The starting design was a 67-residue minibinder, largely helical, directed against the acetoin utilization protein AcuB. It could not be placed on the target with any certainty.

Target sequence: MYVKNQMTTDVVTVFKDASIDLAFQLMIEKGCKQLPVIDDGQLVGCVTEQLLSEVSPSKATTLSMYELNYLLSKTKVKDIMIKDMPTGTPDMLMEDAAQLLINSGVDSLPITEGKKLVGIITRTDILKSYLELTGVGEMGTRVSIKAKDETGILADITGIIKKFNINIAHVANYDHIGSDDAGEIIIRLASTETDELIKALEASGYEILSVRQNLNE

Starting binder sequence: MKREERIYRAVARYIKSGLKPSYYPLMYIYLKRFGVSDEEIEKLQKKIANMTPEEKKEYVKEYVKRR

Co-folded model of the target and the binder:
Amino acid sequence: MYVKNQMTTDVVTVFKDASIDLAFQLMIEKGCKQLPVIDDGQLVGCVTEQLLSEVSPSKATTLSMYELNYLLSKTKVKDIMIKDMPTGTPDMLMEDAAQLLINSGVDSLPITEGKKLVGIITRTDILKSYLELTGVGEMGTRVSIKAKDETGILADITGIIKKFNINIAHVANYDHIGSDDAGEIIIRLASTETDELIKALEASGYEILSVRQNLNE
Amino acid sequence: MKREERIYRAVARYIKSGLKPSYYPLMYIYLKRFGVSDEEIEKLQKKIANMTPEEKKEYVKEYVKRR
Repeated sequence: MYVKNQMTTDVVTVFKDASIDLAFQLMIEKGCKQLPVIDDGQLVGCVTEQLLSEVSPSKATTLSMYELNYLLSKTKVKDIMIKDMPTGTPDMLMEDAAQLLINSGVDSLPITEGKKLVGIITRTDILKSYLELTGVGEMGTRVSIKAKDETGILADITGIIKKFNINIAHVANYDHIGSDDAGEIIIRLASTETDELIKALEASGYEILSVRQNLNE
Repeated sequence: MKREERIYRAVARYIKSGLKPSYYPLMYIYLKRFGVSDEEIEKLQKKIANMTPEEKKEYVKEYVKRR
């Protein structure tokens, strides 16, 4: 799963010479917490909602609204922007983008080709890609099976499923670190008629941890 | 964008900020730019100040979905 396939390409941005009140207006109207700053088509910085609030708060409590409006209209994005923000590339994996967001503590990652802004990845985009990868909300049956510490356990489980001619939509393996459990295998089946399959899995010695159905309703 | 939608978004953002004093002037200037009177803004501020945590959560629900 590549960044280029999941990123937003119609990115809300602001020019470096724009006023900070325009930047705040864009954040309100578009619902974004960060704006990439552009100069001559190139990414030159970033402004955040928190950064904008910091330039006004103490003076705002002692200033008239006219004086505050004047101050905000005269302060340019380039005067307060962050210049050394982390960025990603379109060929980056979504997992690497997620790791970079976690390690840097930022809410979004501008995606660049050279200095050109070509997209953005947010924490919400990471969450959406996780849901897409795991098939959450798709019609079918989610089966969680206790994973044994054995070579070929997934092949054995899927071999049983094959006998029922049910399509496997998603497979995930989750290891329980620091537990005596070996972990679990999570399978999403493109059918809600799975009772006989579940019985066959149990009869083969597999422990079913959970079964959840999502009906198309 | 309609006037009611602009008011909604500005108020929702202020609520999500935790009613930080630094956000109020930014909300005020935005609303004034789009023709909201001082009287209307004062009523909005009083309404927000009297909201329960549950009312605040419900108010911003649609704003979160739009991101």

All structures and binding effects were computed from modelled interfaces, and none was measured. Substitutions were made in the best binder so far, called the reference.

## Design 1: position 30

Y was changed to F at position 30, in helix 2, where the tyrosine's contacts were unknown. The variant showed reduced predicted binding and was dropped. Its placement was also uncertain, so no contact explained the cost of removing the hydroxyl.

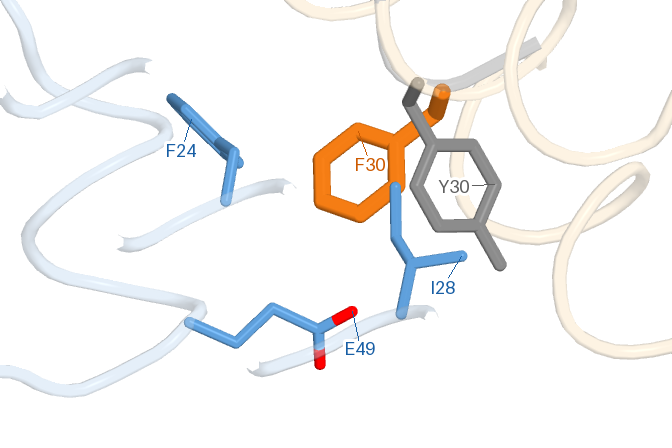
Y to F at position 30 near target F24, I28 and E49, with the old binder overlaid on the new pose (old side chain gray, new orange, target residues blue). Only one of the repeated predictions is pictured each time, with dashes for its possible hydrogen bonds; the description keeps to bonds found in a majority of the models.

## Design 2: positions 6 and 22

R to H at position 6 (helix 1) was combined with S to Q at position 22 (helix 2), both at sites without assignable contacts. The pair was predicted to be affinity-reducing. No reliable binding mode emerged, and the two effects could not be separated.

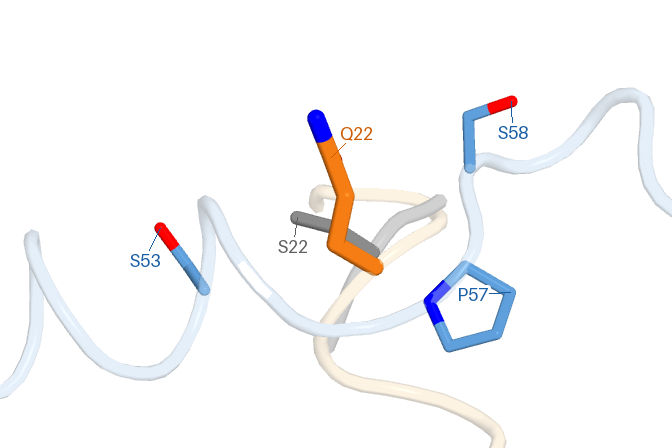
S to Q at position 22, with target S53, P57 and S58.

## Design 3: position 63

Y to F at position 63 removed a hydroxyl from a helix 4 residue with no established partner. Judged against the reference, the modelled hold on the target was looser. The pose remained unresolved and offered no explanation.

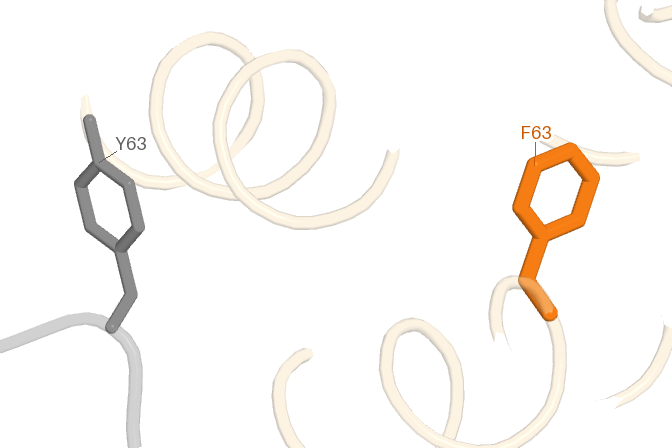
Y to F at position 63, with the old binder overlaid on the new pose and no target residue near enough to draw.

## Design 4: position 67

R to I at position 67 made the charged terminal residue, whose contacts were undefined, hydrophobic. Predicted binding was essentially unaffected. Placement stayed doubtful, and the starting design remained the reference.

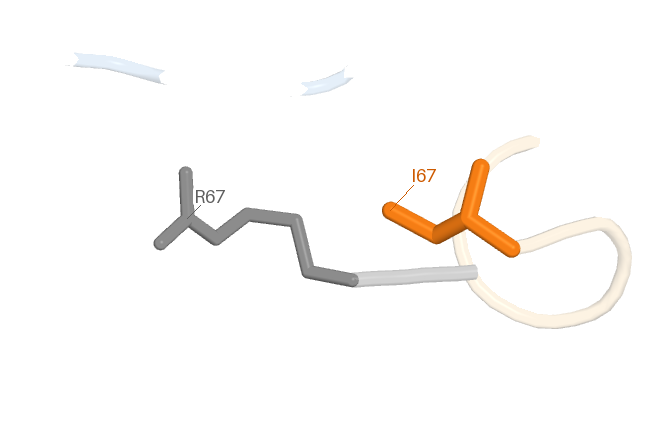
R to I at position 67, with the old binder overlaid on the new pose and no target residue within drawing range.

## Design 5: position 33

R to S at position 33 shortened and neutralized a helix 2 side chain of unknown contacts. The variant showed weaker computed binding. Without a dependable pose for either binder, the loss could not be traced to a particular interaction.

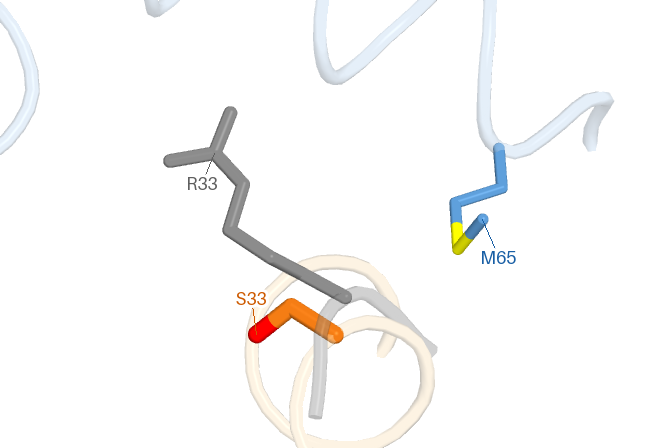
R to S at position 33 near target M65, with the old binder overlaid on the new pose.

## Design 6: position 23

Y to M at position 23 replaced a helix 2 aromatic residue that had no defined contacts. The substitution was predicted to be affinity-enhancing, and this design became the reference.

The binder now adopted a credible pose, with its M23 against target F24, E49 and S53. A slender, flexible hydrophobic chain probably fitted among these residues more easily than a rigid phenol ring.

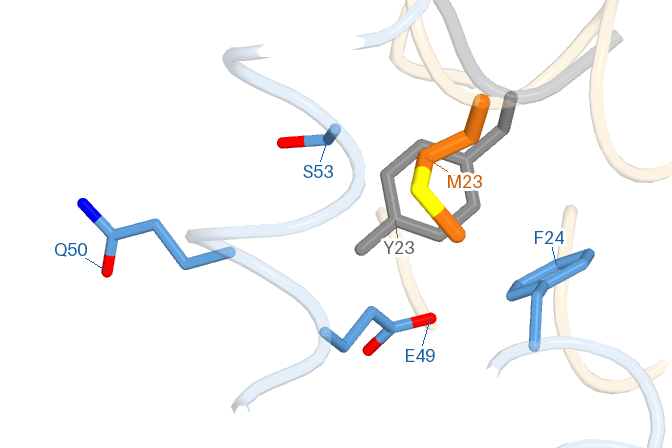
Y to M at position 23, with target F24, E49, Q50 and S53.

## Design 7: positions 9 and 25

R to H at position 9 accompanied P to T at position 25. Binder R9, in helix 1, had rested on target I28 and E29 and hydrogen-bonded to the E29 backbone, while binder P25, in helix 2, had touched target A60. The modelled hold was far looser than that of the reference.

The defined pose was lost. Histidine may have been too short to reach the target backbone, but the threonine could also have been responsible.

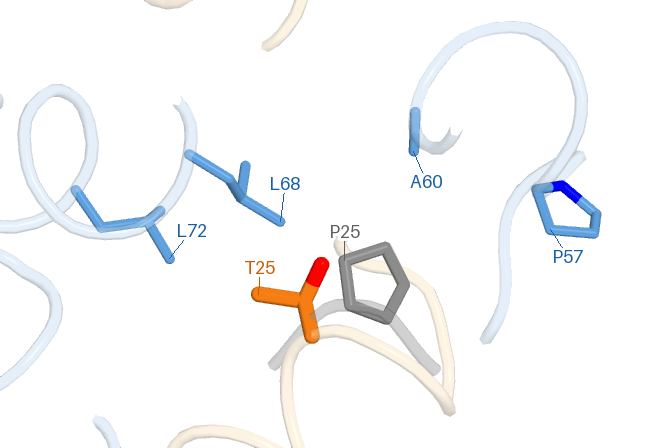
P to T at position 25, with target P57, A60, L68 and L72.

## Design 8: positions 1 and 66

M to F at position 1 was paired with R to Y at position 66. The binder's N-terminal M1 had lain against target E29, and its R66, in helix 4, had only grazed target K30. Predicted binding was greatly diminished. The variant could not be reliably positioned, and this design alone did not show which aromatic residue was at fault.

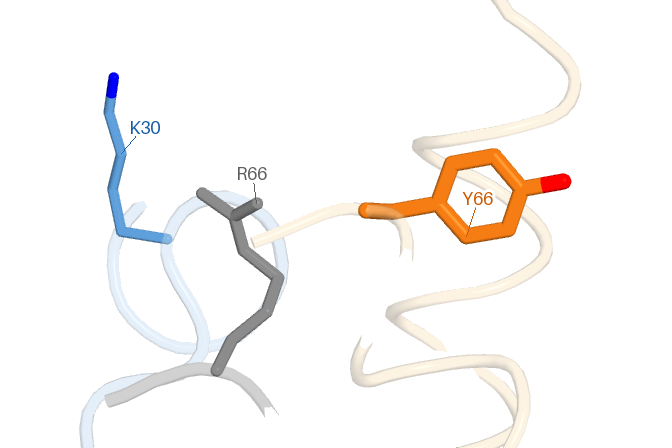
R to Y at position 66 near target K30, with the variant overlaid on the reference pose.

## Design 9: positions 1 and 67

M to H at position 1, beside target E29, was combined with R to Y at position 67. Binder R67 had leaned on target T8, hydrogen-bonded to T8 and T122, and formed a salt bridge with D125. The variant showed reduced predicted binding.

Its pose was uncertain. Tyrosine cannot supply arginine's positive charge, which may have mattered, although the histidine's share was unknown.

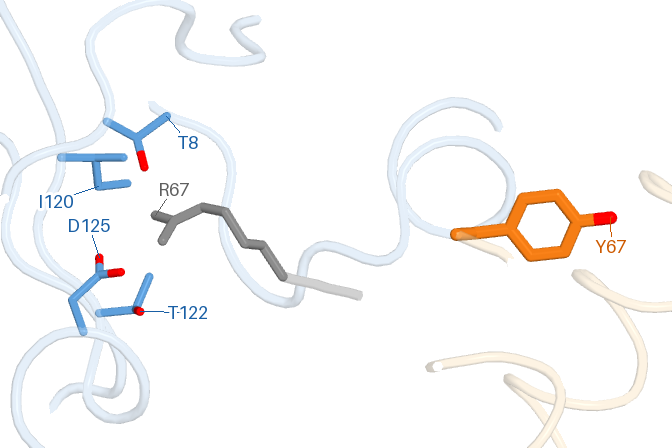
R to Y at position 67 near target T8, I120, T122 and D125, with the variant overlaid on the reference pose.

## Design 10: position 1

M to F at position 1 was made alone, at the residue touching target E29. It was computed to be strongly affinity-reducing, and no clear pose remained. This substitution was therefore sufficient for a loss like that in design 8. A rigid ring may have suited the surface beside the glutamate less well than pliable methionine.

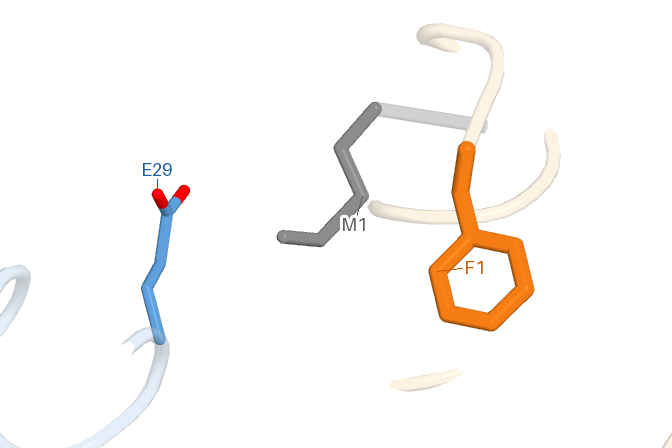
M to F at position 1, with target E29.

## Design 11: positions 23 and 33

M to Q at position 23 came with R to E at position 33. Binder M23 had contacted target F24, E49 and S53, while binder R33 had made a salt bridge with target D21 and a hydrogen bond to N69. Against the reference, the predicted hold was much looser.

No new contacts could be assigned. Glutamate would be expected to repel target D21, and polar glutamine to suit target F24 poorly, but neither effect was isolated.

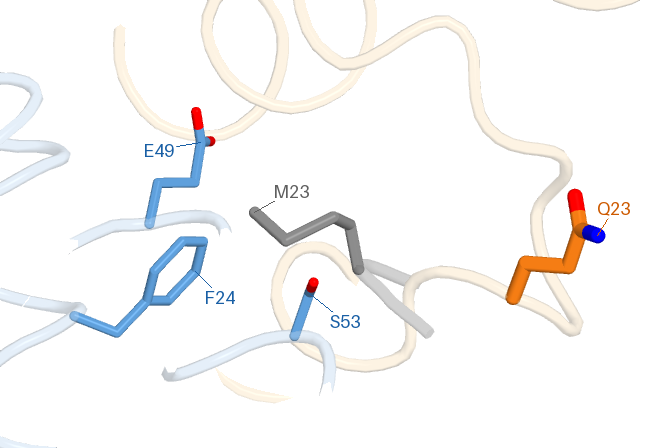
M to Q at position 23 near target F24, E49 and S53, with the variant overlaid on the reference pose.

## Design 12: position 13

R was changed to N at position 13, in helix 1. The arginine had stretched across target F24, M27, I28 and E49, hydrogen-bonding to the M27 and C32 backbones and forming a salt bridge with E49. Modelled binding was sharply diminished.

The binder no longer settled in a trustworthy pose. Short, polar asparagine was probably unable to cover this largely hydrophobic patch.

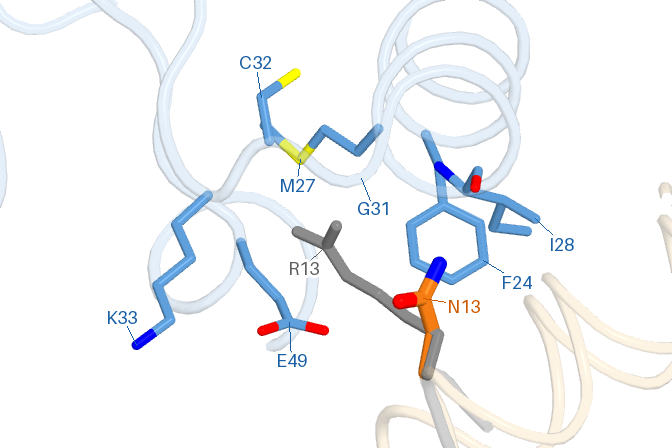
R to N at position 13 near target F24, M27, I28, C32 and E49, with the variant overlaid on the reference pose.

## Design 13: positions 34 and 64

F to V at position 34 was combined with V to E at position 64. Binder F34, in helix 2, had touched target Q25, whereas binder V64, in helix 4, had no persistent target contact. The variant showed improved predicted binding, and both substitutions were carried forward.

Neither new residue contacted the target consistently. Elsewhere, binder R9 gained a hydrogen bond to the target I28 backbone, and binder K20 both touched and hydrogen-bonded to target S53. Binder A10, S22 and Y63 lost packing against target I28, S53 and G31, respectively. The binder may have shifted its seating, but neither substitution could be credited alone.

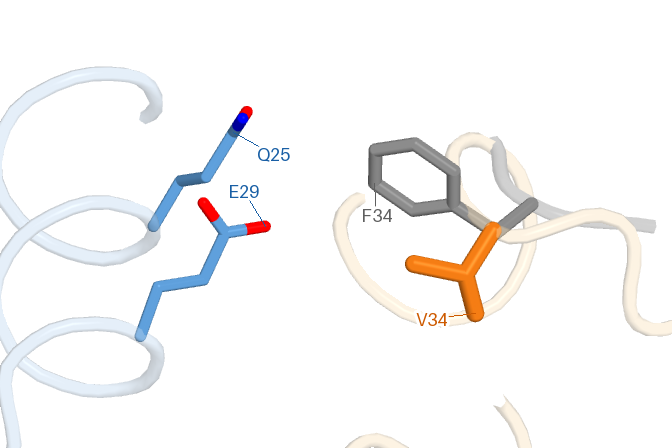
F to V at position 34, with target Q25 and E29.

## Design 14: position 33

R to L at position 33 replaced the binder's salt-bridge partner for target D21. The substitution was predicted to be strongly affinity-reducing, and the pose became indeterminate. Designs with serine or glutamate here had also fared worse, suggesting a need for a long, positively charged side chain.

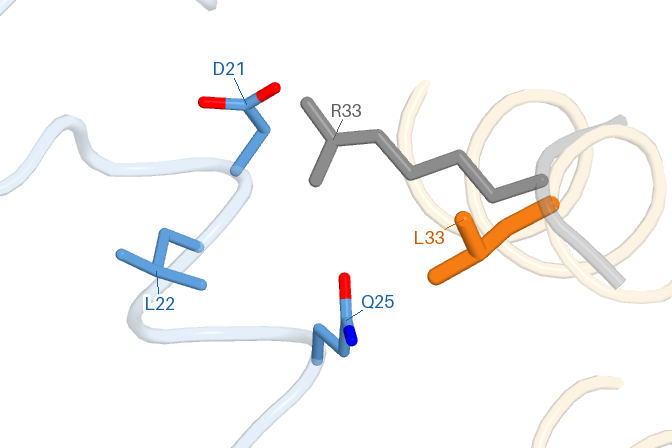
R to L at position 33 near target D21, L22 and Q25, with the variant overlaid on the reference pose.

## Design 15: position 13

R was changed to M at position 13. The arginine had still covered target F24, M27, I28 and E49, with its hydrogen bonds to the M27 and C32 backbones and its salt bridge to E49. The modelled hold was firmer, and this design became the reference.

Methionine kept that packing without the polar bonds. Binder K16 took up a salt bridge with target E49, and binder S22 and M23 gained packing against target V55 and L52, respectively. Hydrogen bonds from binder R9, K20 and S22 to target E29, S53 and S56 were lost. Taken with the asparagine result, this implied that nonpolar reach mattered more here than charge.

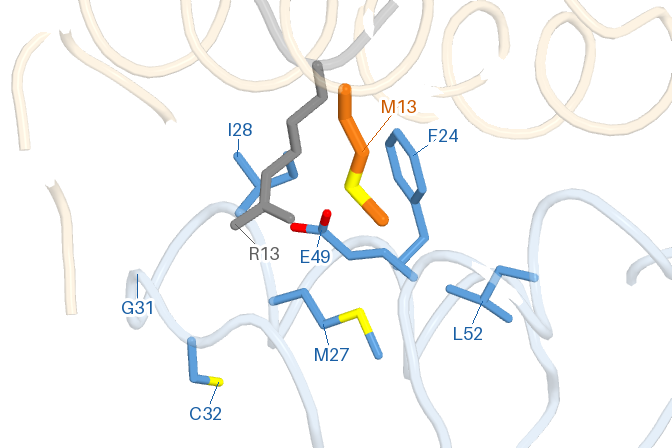
R to M at position 13, with target residues including F24, M27, I28 and E49.

## Design 16: position 25

P to A at position 25 altered a helix 2 residue that by now rested on target L68 and L72. Predicted binding was enhanced, and the substitution was kept.

Alanine touched the same leucines. Binder S22 gained a hydrogen bond to the target L52 backbone, and binder L26 and I29 gained packing against target L52 and D21, respectively. Binder I29 lost contact with target L72, as did binder Y63 with target E49. Removing proline's backbone constraint may have let the helix seat better. Threonine would also have removed it, but was bulkier than alanine and was tested only alongside another substitution.

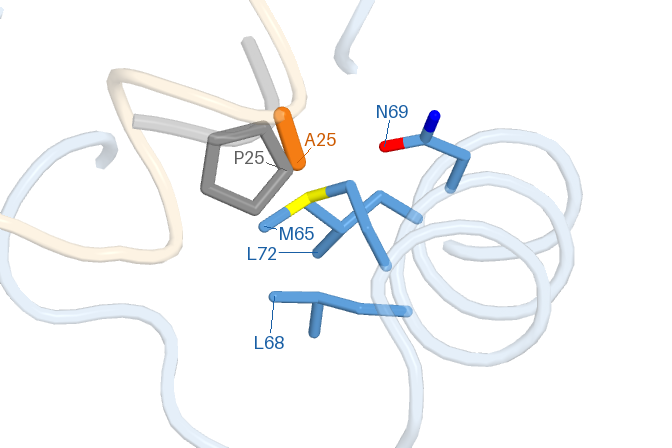
P to A at position 25, with target M65, L68, N69 and L72.

## The resulting interface

Design 16 was the best overall, with a confidently modelled interface and far better predicted binding than the start. It carried R to M at position 13, Y to M at 23, P to A at 25, F to V at 34 and V to E at 64.

Final binder sequence: MKREERIYRAVAMYIKSGLKPSMYALMYIYLKRVGVSDEEIEKLQKKIANMTPEEKKEYVKEYEKRR

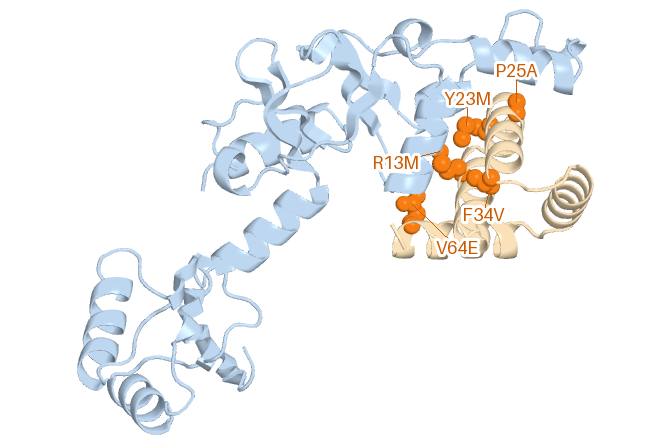
The final complex, with the target pale blue, the binder pale orange and side chains that differ from the start as orange spheres.

The predictions favored a binder whose first two helices covered the hydrophobic surface around target F24, M27, I28 and L52. Long, flexible, nonpolar methionine suited binder positions 13 and 23, with binder A10, L26 and Y30 adding packing on target F24. Small alanine suited position 25, against target L68 and L72.

Around this core, the predictions favored complementary charges, above all binder R33 opposite target D21. In the final model, binder R6 also paired with target E29, binder K16 and R67 with target E49, and binder E64 with target K33, although the value of these pairs was not tested individually. The clearest choices to avoid were a short polar residue at position 13, loss of the positive charge at 33 and phenylalanine at 1.